The starting design was a 69-residue minibinder, modelled against a bacterial SDR family oxidoreductase.

Target sequence: MCTYVHSGPSSEENGCDSGRDYRLTKGLATELAEYGVRVNAVAPGIIETPLTAPITGNPEWNRAYAERTALGRWAHADEMAGPIVFLASDASSYLTATVIHVDAGWTAIDGRYRPPVA

Starting design: MYFVFEKDKKRALTLEDEGDDSYPIIIVFEDGSTPPLKVGNDEESLKERLKVILKFGKKPKTIVIVKFR

Predicted structure:
């Protein structure tokens, strides 16, 4: 699920950014379909990695980011493997031109952050 | 990612880096291989590189784009 940050309209696709992220995936999928090649994308949410370690190492920041997800936590990097392997395999043989959001519900929260009063 | 971790953990880290050396994609060939390929850093370069692969290279089976927001 893409983030709806650039608008707040009720349109189901407006907040998904009519821009490049989905257009590239769809364009490649369309062009390569004649060769029998599928094209899909994975859009990760917040992941614990060496690049994000400064954030996860700060308890306040770690919690603030985690609370923006519906699952209330960061992902481990290996949690992206399942969706990627699925899209790489014949199990997804009828999928092309799609984006799988692996973000613990980040975009569904739409910026819902718990107030500090709690 | 496991797919990448088994074959190239450095590629997984590179996909999370700010690097623009290559578009963050995984090309899965029919033989199951996912070699680290330079596919350009913009849409047109990526498309042109893919056309070359289709014409002269091993046949891709599927492509997975890993896009960070």
């Amino acid at each position: 699920m893409c983030t709806y940050v650039h608008s707040g309209p009720s349109s189901e696709e407006n907040g998904c950014d009519s821009g490049r992220d989905y257009r590239l995936t769809k364009g490649l999928a369309t062009e390569l379909a004649e060769y029998g090649v599928r094209v899909n994308a994975v859009a990760p949410g917040i992941i614990e990695t060496p690049l994000t370690a400064p954030i996860t190492g700060n308890p306040e920041w770690n919690r603030a980011y985690a609370e923006r997800t519906a699952l209330g936590r960061w992902a481990h990097a290996d949690e992206m493997a399942g969706p990627i392997v699925f899209l790489a395999s014949d199990a997804s043989s009828y999928l092309t031109a799609t984006v799988i959001h692996v973000d613990a519900g980040w975009t569904a929260i739409d910026g819902r952050y718990r107030p500090p009063v709690a | 990612m496991y797919f990448v971790f088994e074959k190239d953990k450095k590629r997984a880290l590179t996909l999370e880096d700010e690097g623009d050396d290559s578009y963050p994609i995984i090309i899965v060939f029919e033989d199951g291989s996912t070699p680290p390929l330079k596919v350009g850093n913009d849409e047109e370069s990526l498309k042109e590189r893919l056309k070359v692969i289709l014409k002269f290279g091993k046949k891709p089976k599927t492509i997975v784009i890993v896009k960070f927001r």

The binder's second strand paired with the target's R38–V42 strand, with backbone hydrogen bonds from I63, I65 and K67. Its helix laid L46, L50 and L54 across target L24, L28 and Y35, while binder K47 formed a salt bridge with target E31. Binder V28, T62 and V64 gathered around target A88. All structures and binding changes described here were computed, not measured.

## Variant 1

In a word, the prediction for F3→P, E43→V and I65→L was "worse". L65 kept its strand pairing and added target L24 and V39, while V43 still touched L24. However, binder K59 lost its hydrogen bond to the target Y35 backbone, and V66 left target P44, suggesting that small adjustments had spread along the interface. The starting design remained the parent sequence.

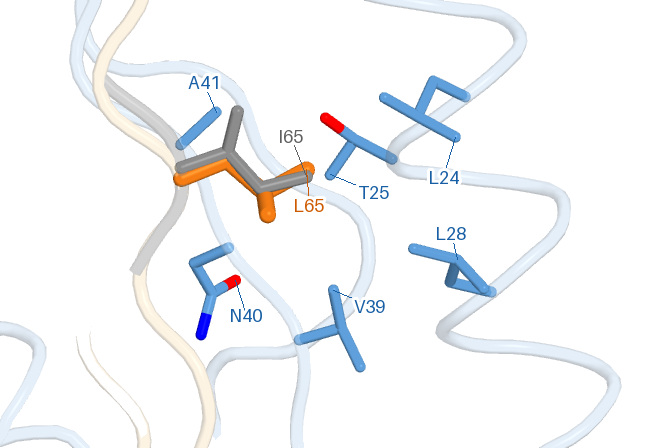
I65→L beside target L24, T25, V39 and A41, with the old side chain gray, the new one orange and target residues blue. Dashes in these pictures mark polar contacts in a single prediction; the text counts only contacts that most of the models share.

## Variant 2

Bearing V66→I, K67→A and R69→Q, the binder was predicted to bind more strongly. I66 retained target P44 and reached I84. A67 preserved the backbone bond to target V42 and added packing on A43, whereas Q69 only brushed the surface. A larger hydrophobic residue beside a compact one may have seated the strand's end better, although no mutation was isolated. This variant became the parent sequence.

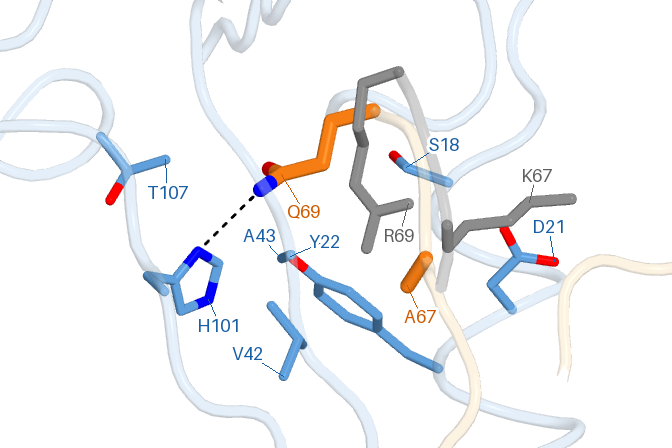
K67→A and R69→Q near target D21, Y22, A43 and H101.

## Variant 3

The L46→Q, V64→Y variant, modelled with the target, appeared a far weaker binder. No reliable pose emerged. In the parent sequence, L46 had covered target L24 and L28, and V64 had rested on L87 and A88. A polar amide at the first site or a bulky ring at the second could have spoiled this packing.

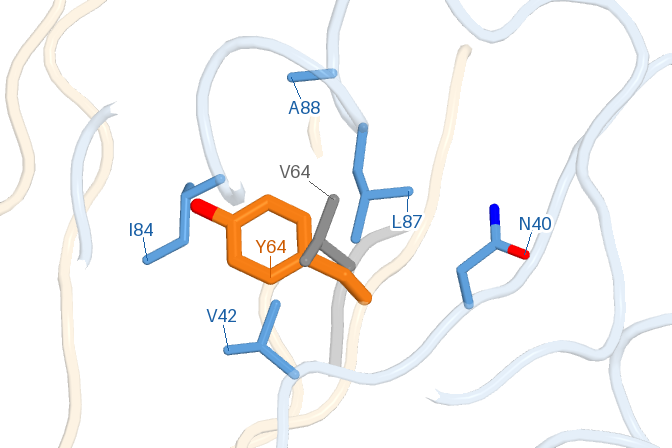
V64→Y near target I84, L87 and A88.

## Variant 4

Together, M1→E, F3→H and A67→S were predicted to be affinity-neutral. Position 1 stayed free of stable contacts, and H3 gave up the phenylalanine's packing on target M80 and I84. S67 kept alanine's contacts and added a hydrogen bond to target D21. The changes may have cancelled or simply mattered little, and none was carried forward.

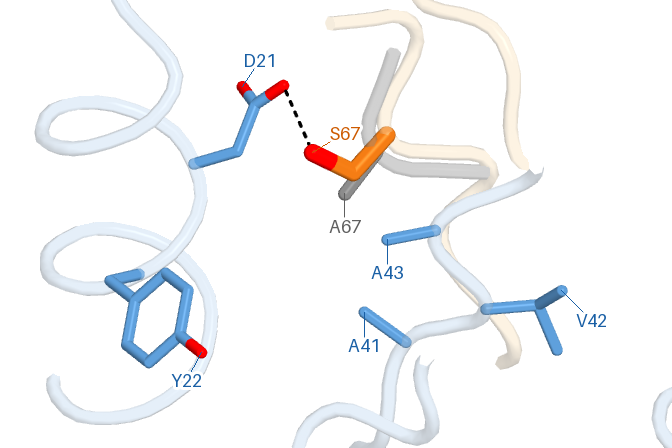
A67→S beside target D21, V42 and A43.

## Variant 5

For L15→I, L54→M and V64→K, the computed verdict was "much worse", with no dependable placement of the binder. L15 had scarcely met the target, but L54 had packed against target Y35. Lysine at 64 brought a long, charged side chain to the nonpolar target L87 and A88, a plausible but unproven cause.

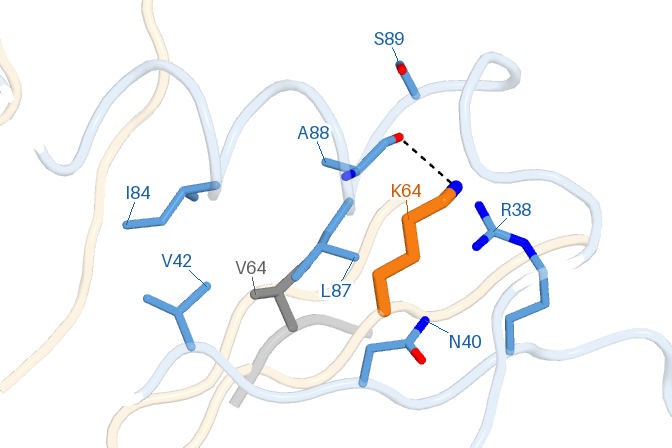
V64→K near target I84, L87 and A88.

## Variant 6

With F3→Q, V64→Y and Q69→P, the binder was expected to bind less strongly. Q3 lost target M80 and I84, and P69 only grazed P44. Y64 lay on target I84 instead of L87 and A88; the binder shifted, and its K61 lost backbone pairing with target R38. Tyrosine therefore permitted a pose here, unlike in variant 3, but perhaps only by displacing the strand.

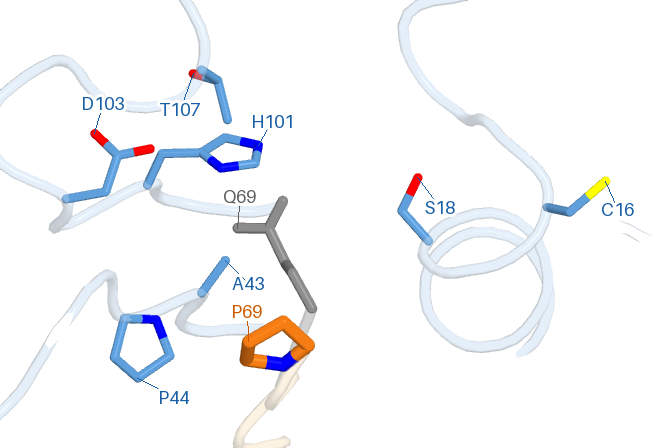
Q69→P near target A43, P44 and H101.

## Variant 7

The modelled L54→I, V64→W, F68→W variant seemed a much weaker binder. The original residues had packed on target Y35, on L87 and A88, and on C2 and P44, respectively. Without a trustworthy pose, new contacts could not be read. Still, every enlargement of V64 had accompanied a predicted loss, suggesting limited room there.

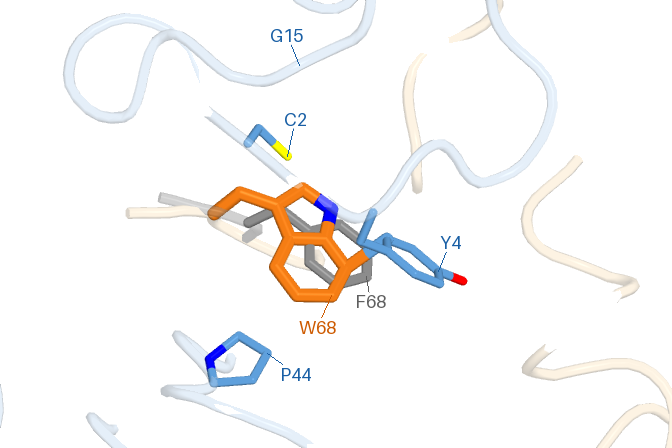
F68→W near target C2, Y4 and P44.

## Variant 8

The pair I63→L and A67→S was classed as neutral for predicted affinity. L63 exchanged target V37 for L32, keeping V39 and the backbone bonds to R38 and N40. S67 again hydrogen-bonded to target D21 without evident benefit. Both sites apparently tolerated conservative replacements that preserved strand pairing, and the parent sequence was retained.

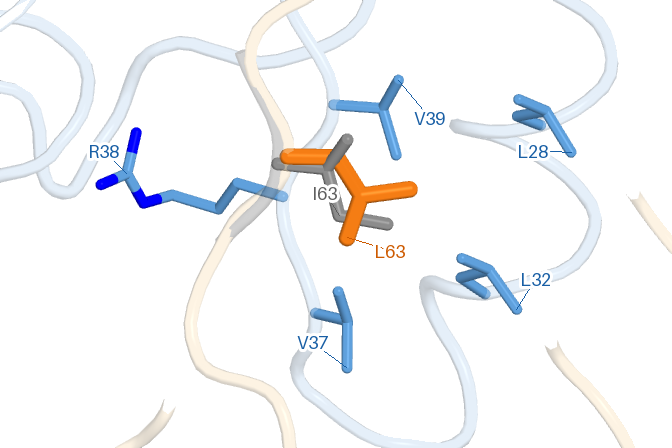
I63→L beside target L32, V37 and V39.

## Variant 9

The outlook computed for E16→L with A67→P was worse. L16 found target M80, but P67 lost both its packing on A43 and its backbone bond to V42. Proline has no amide hydrogen to donate, which probably broke the pairing at this end of the strand. The binder shifted, and new contacts with target D78, A81 and I84 did not compensate.

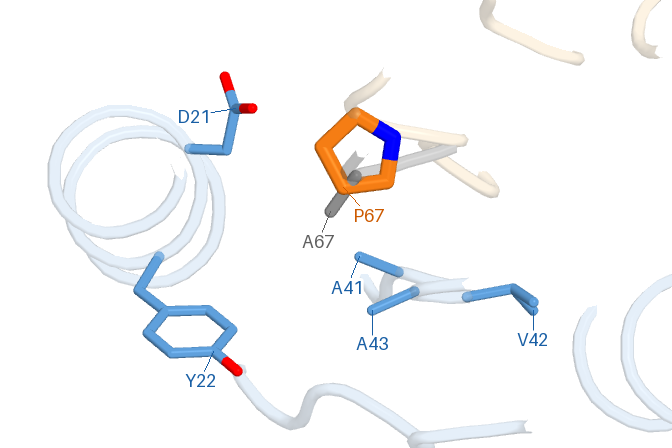
A67→P beside target D21, V42 and A43.

## Variant 10

Carrying Y23→L, K61→L and I63→T, the binder had lower predicted affinity. L23 lost tyrosine's hydrogen bond to target D21, and L61 lost lysine's salt bridge to target D90. The smaller, more polar T63 left target V37 and V39 for A88. Backbone pairing with target R38 passed from binder residues 61 and 63 to 62 and 64, suggesting that the strand had slipped out of register.

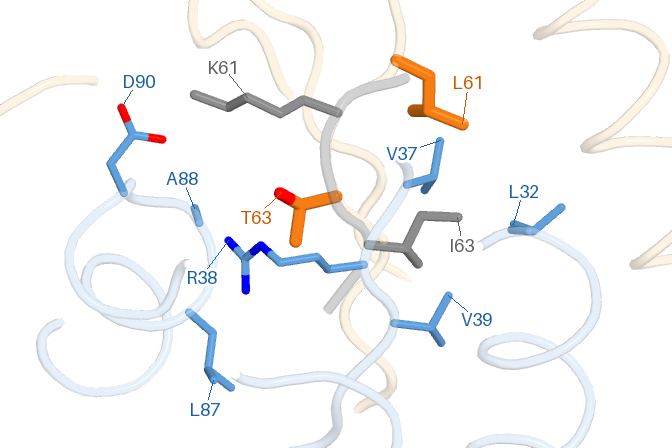
I63→T and K61→L near target V37, R38, V39 and D90.

## Variant 11

In the modelled complex, the K10→R, L54→H, A67→P variant looked a far weaker binder. R10 merely skimmed target V85, H54 failed to maintain leucine's contact with Y35, and P67 again lacked the bond to V42. The pose shifted. Loosening the helix and the strand together might explain why the decline exceeded that of variant 9.

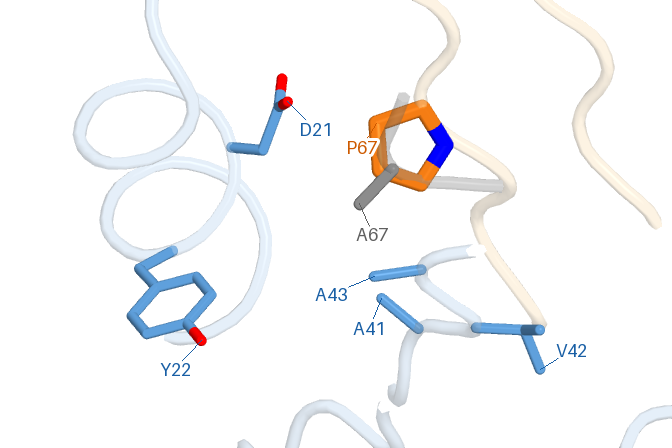
A67→P near target Y22, V42 and A43.

## Variant 12

The combination of F68→L and Q69→N was affinity-neutral in the prediction. Phenylalanine's packing on target C2 and P44 disappeared, but both new residues hydrogen-bonded through their backbones to target D21, and binder M1 took over at P44. The tail thus seemed adaptable. The parent sequence was unchanged.

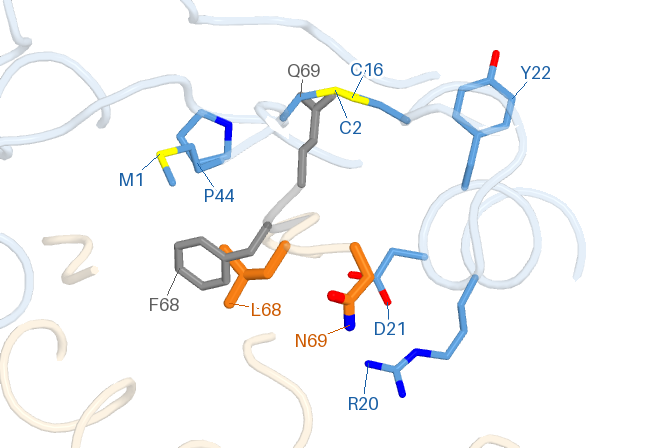
F68→L and Q69→N near target C2, D21 and P44.

## Variant 13

For V28→D and E43→R, the prediction came down to "far worse". D28 placed a carboxylate where valine had packed on target A88, and hardly touched it. R43 still met target L24 but lay close to the like-charged target R23. Binder K47 and L54 also lost their packing on target L28 and Y35. Either charge could have been responsible.

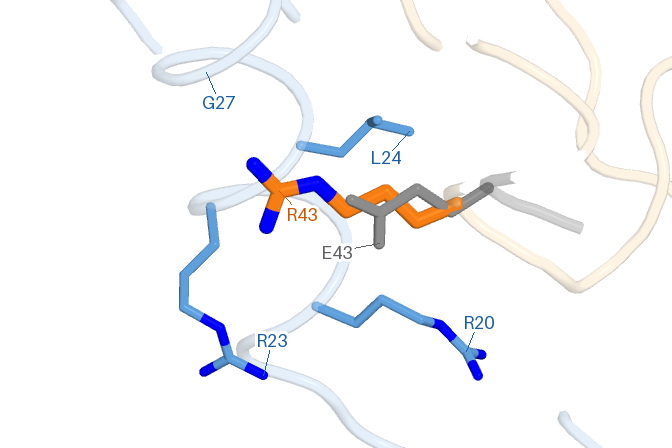
E43→R near target R20, R23 and L24.

## Variant 14

With E18→L, L46→N and L50→W, the binder was predicted to bind far less strongly, and no credible pose was obtained. E18 had made no lasting contact, whereas the two leucines had covered target L24 and L28. Asparagine, like glutamine earlier, probably suited that greasy patch poorly, and tryptophan may have crowded it.

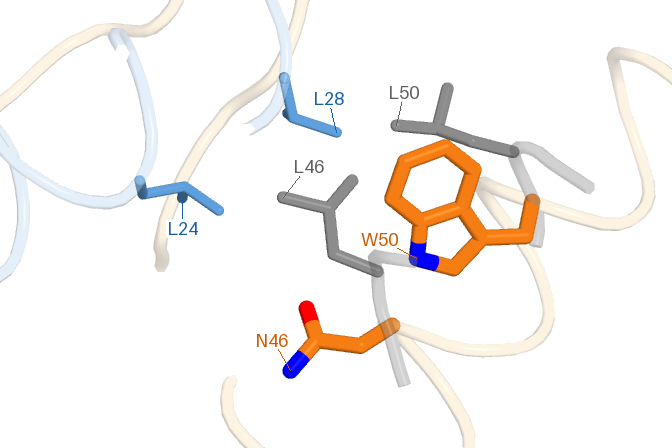
L46→N and L50→W beside target L24 and L28.

## Variant 15

The K47→R, T62→L variant, modelled on the target, appeared a stronger binder. R47 preserved the packing on target L28 and the salt bridge with E31. L62 surrendered threonine's hydrogen bond to the target R38 backbone but packed on L87 as well as R38 and A88. Nearby, binder K61 traded its salt bridge with target D90 for a hydrogen bond to the A88 backbone, and V64 moved from target L87 to V42. Better hydrophobic coverage was a plausible explanation, though the mutations were not separated. Both entered the parent sequence.

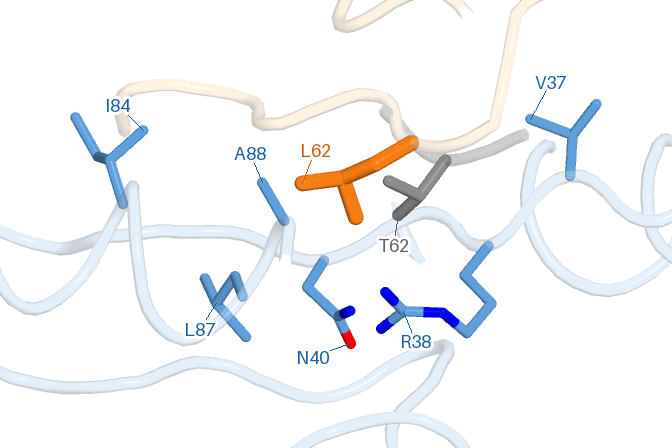
T62→L beside target R38, L87 and A88.

## Variant 16

The set K9→R, E16→L and A67→P was predicted to be affinity-reducing. R9 only grazed target D78 and A81, and L16 formed no stable contact. P67 kept target D21 and A43 but lost Y22 and the backbone bond to V42, and the binder shifted. The same bond had vanished in the earlier P67 variants, making it the likeliest shared cause.

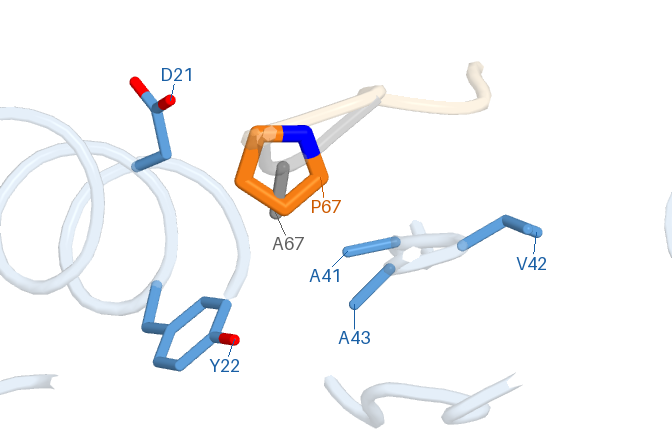
A67→P beside target D21, Y22, V42 and A43.

## The resulting design

Variant 15 was the best overall, with a confidently modelled interface and stronger predicted binding than the starting design. It carried K47→R, T62→L, V66→I, K67→A and R69→Q.

Final sequence: MYFVFEKDKKRALTLEDEGDDSYPIIIVFEDGSTPPLKVGNDEESLRERLKVILKFGKKPKLIVIIAFQ

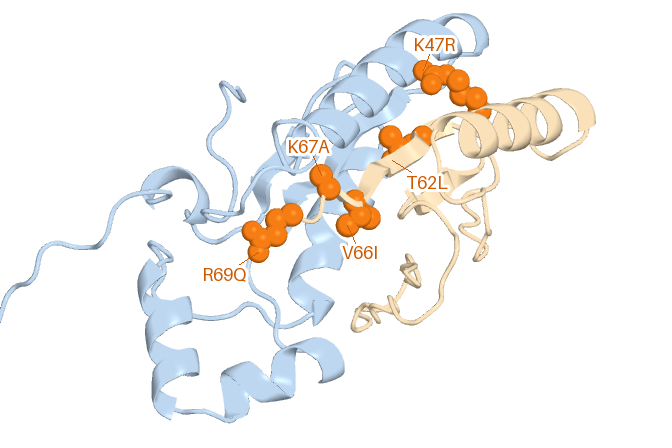
The whole final complex, with the target pale blue, the binder pale orange and side chains differing from the start as orange spheres.

Although mutations were always assessed in groups, the predictions favored a binder strand paired in register with target R38, N40 and V42, flanked by moderately sized hydrophobic side chains. On the binder, this meant leucine at 62, isoleucine or leucine at 63, valine at 64, isoleucine at 65 and 66, and alanine or serine at 67. Leucines at 46, 50 and 54 suited target L24, L28 and Y35, as did valine at 28 for target A88, a basic residue at 47 for E31, and tyrosine at 23 for D21. The binder's ends were more forgiving.

The predictions argued against proline at binder position 67, bulk or charge at 64, polar replacements at 46, 54 or 63, and the combination of an acid facing target A88 with a base beside target R23. Above all, they favored added packing that left the strand pairing intact.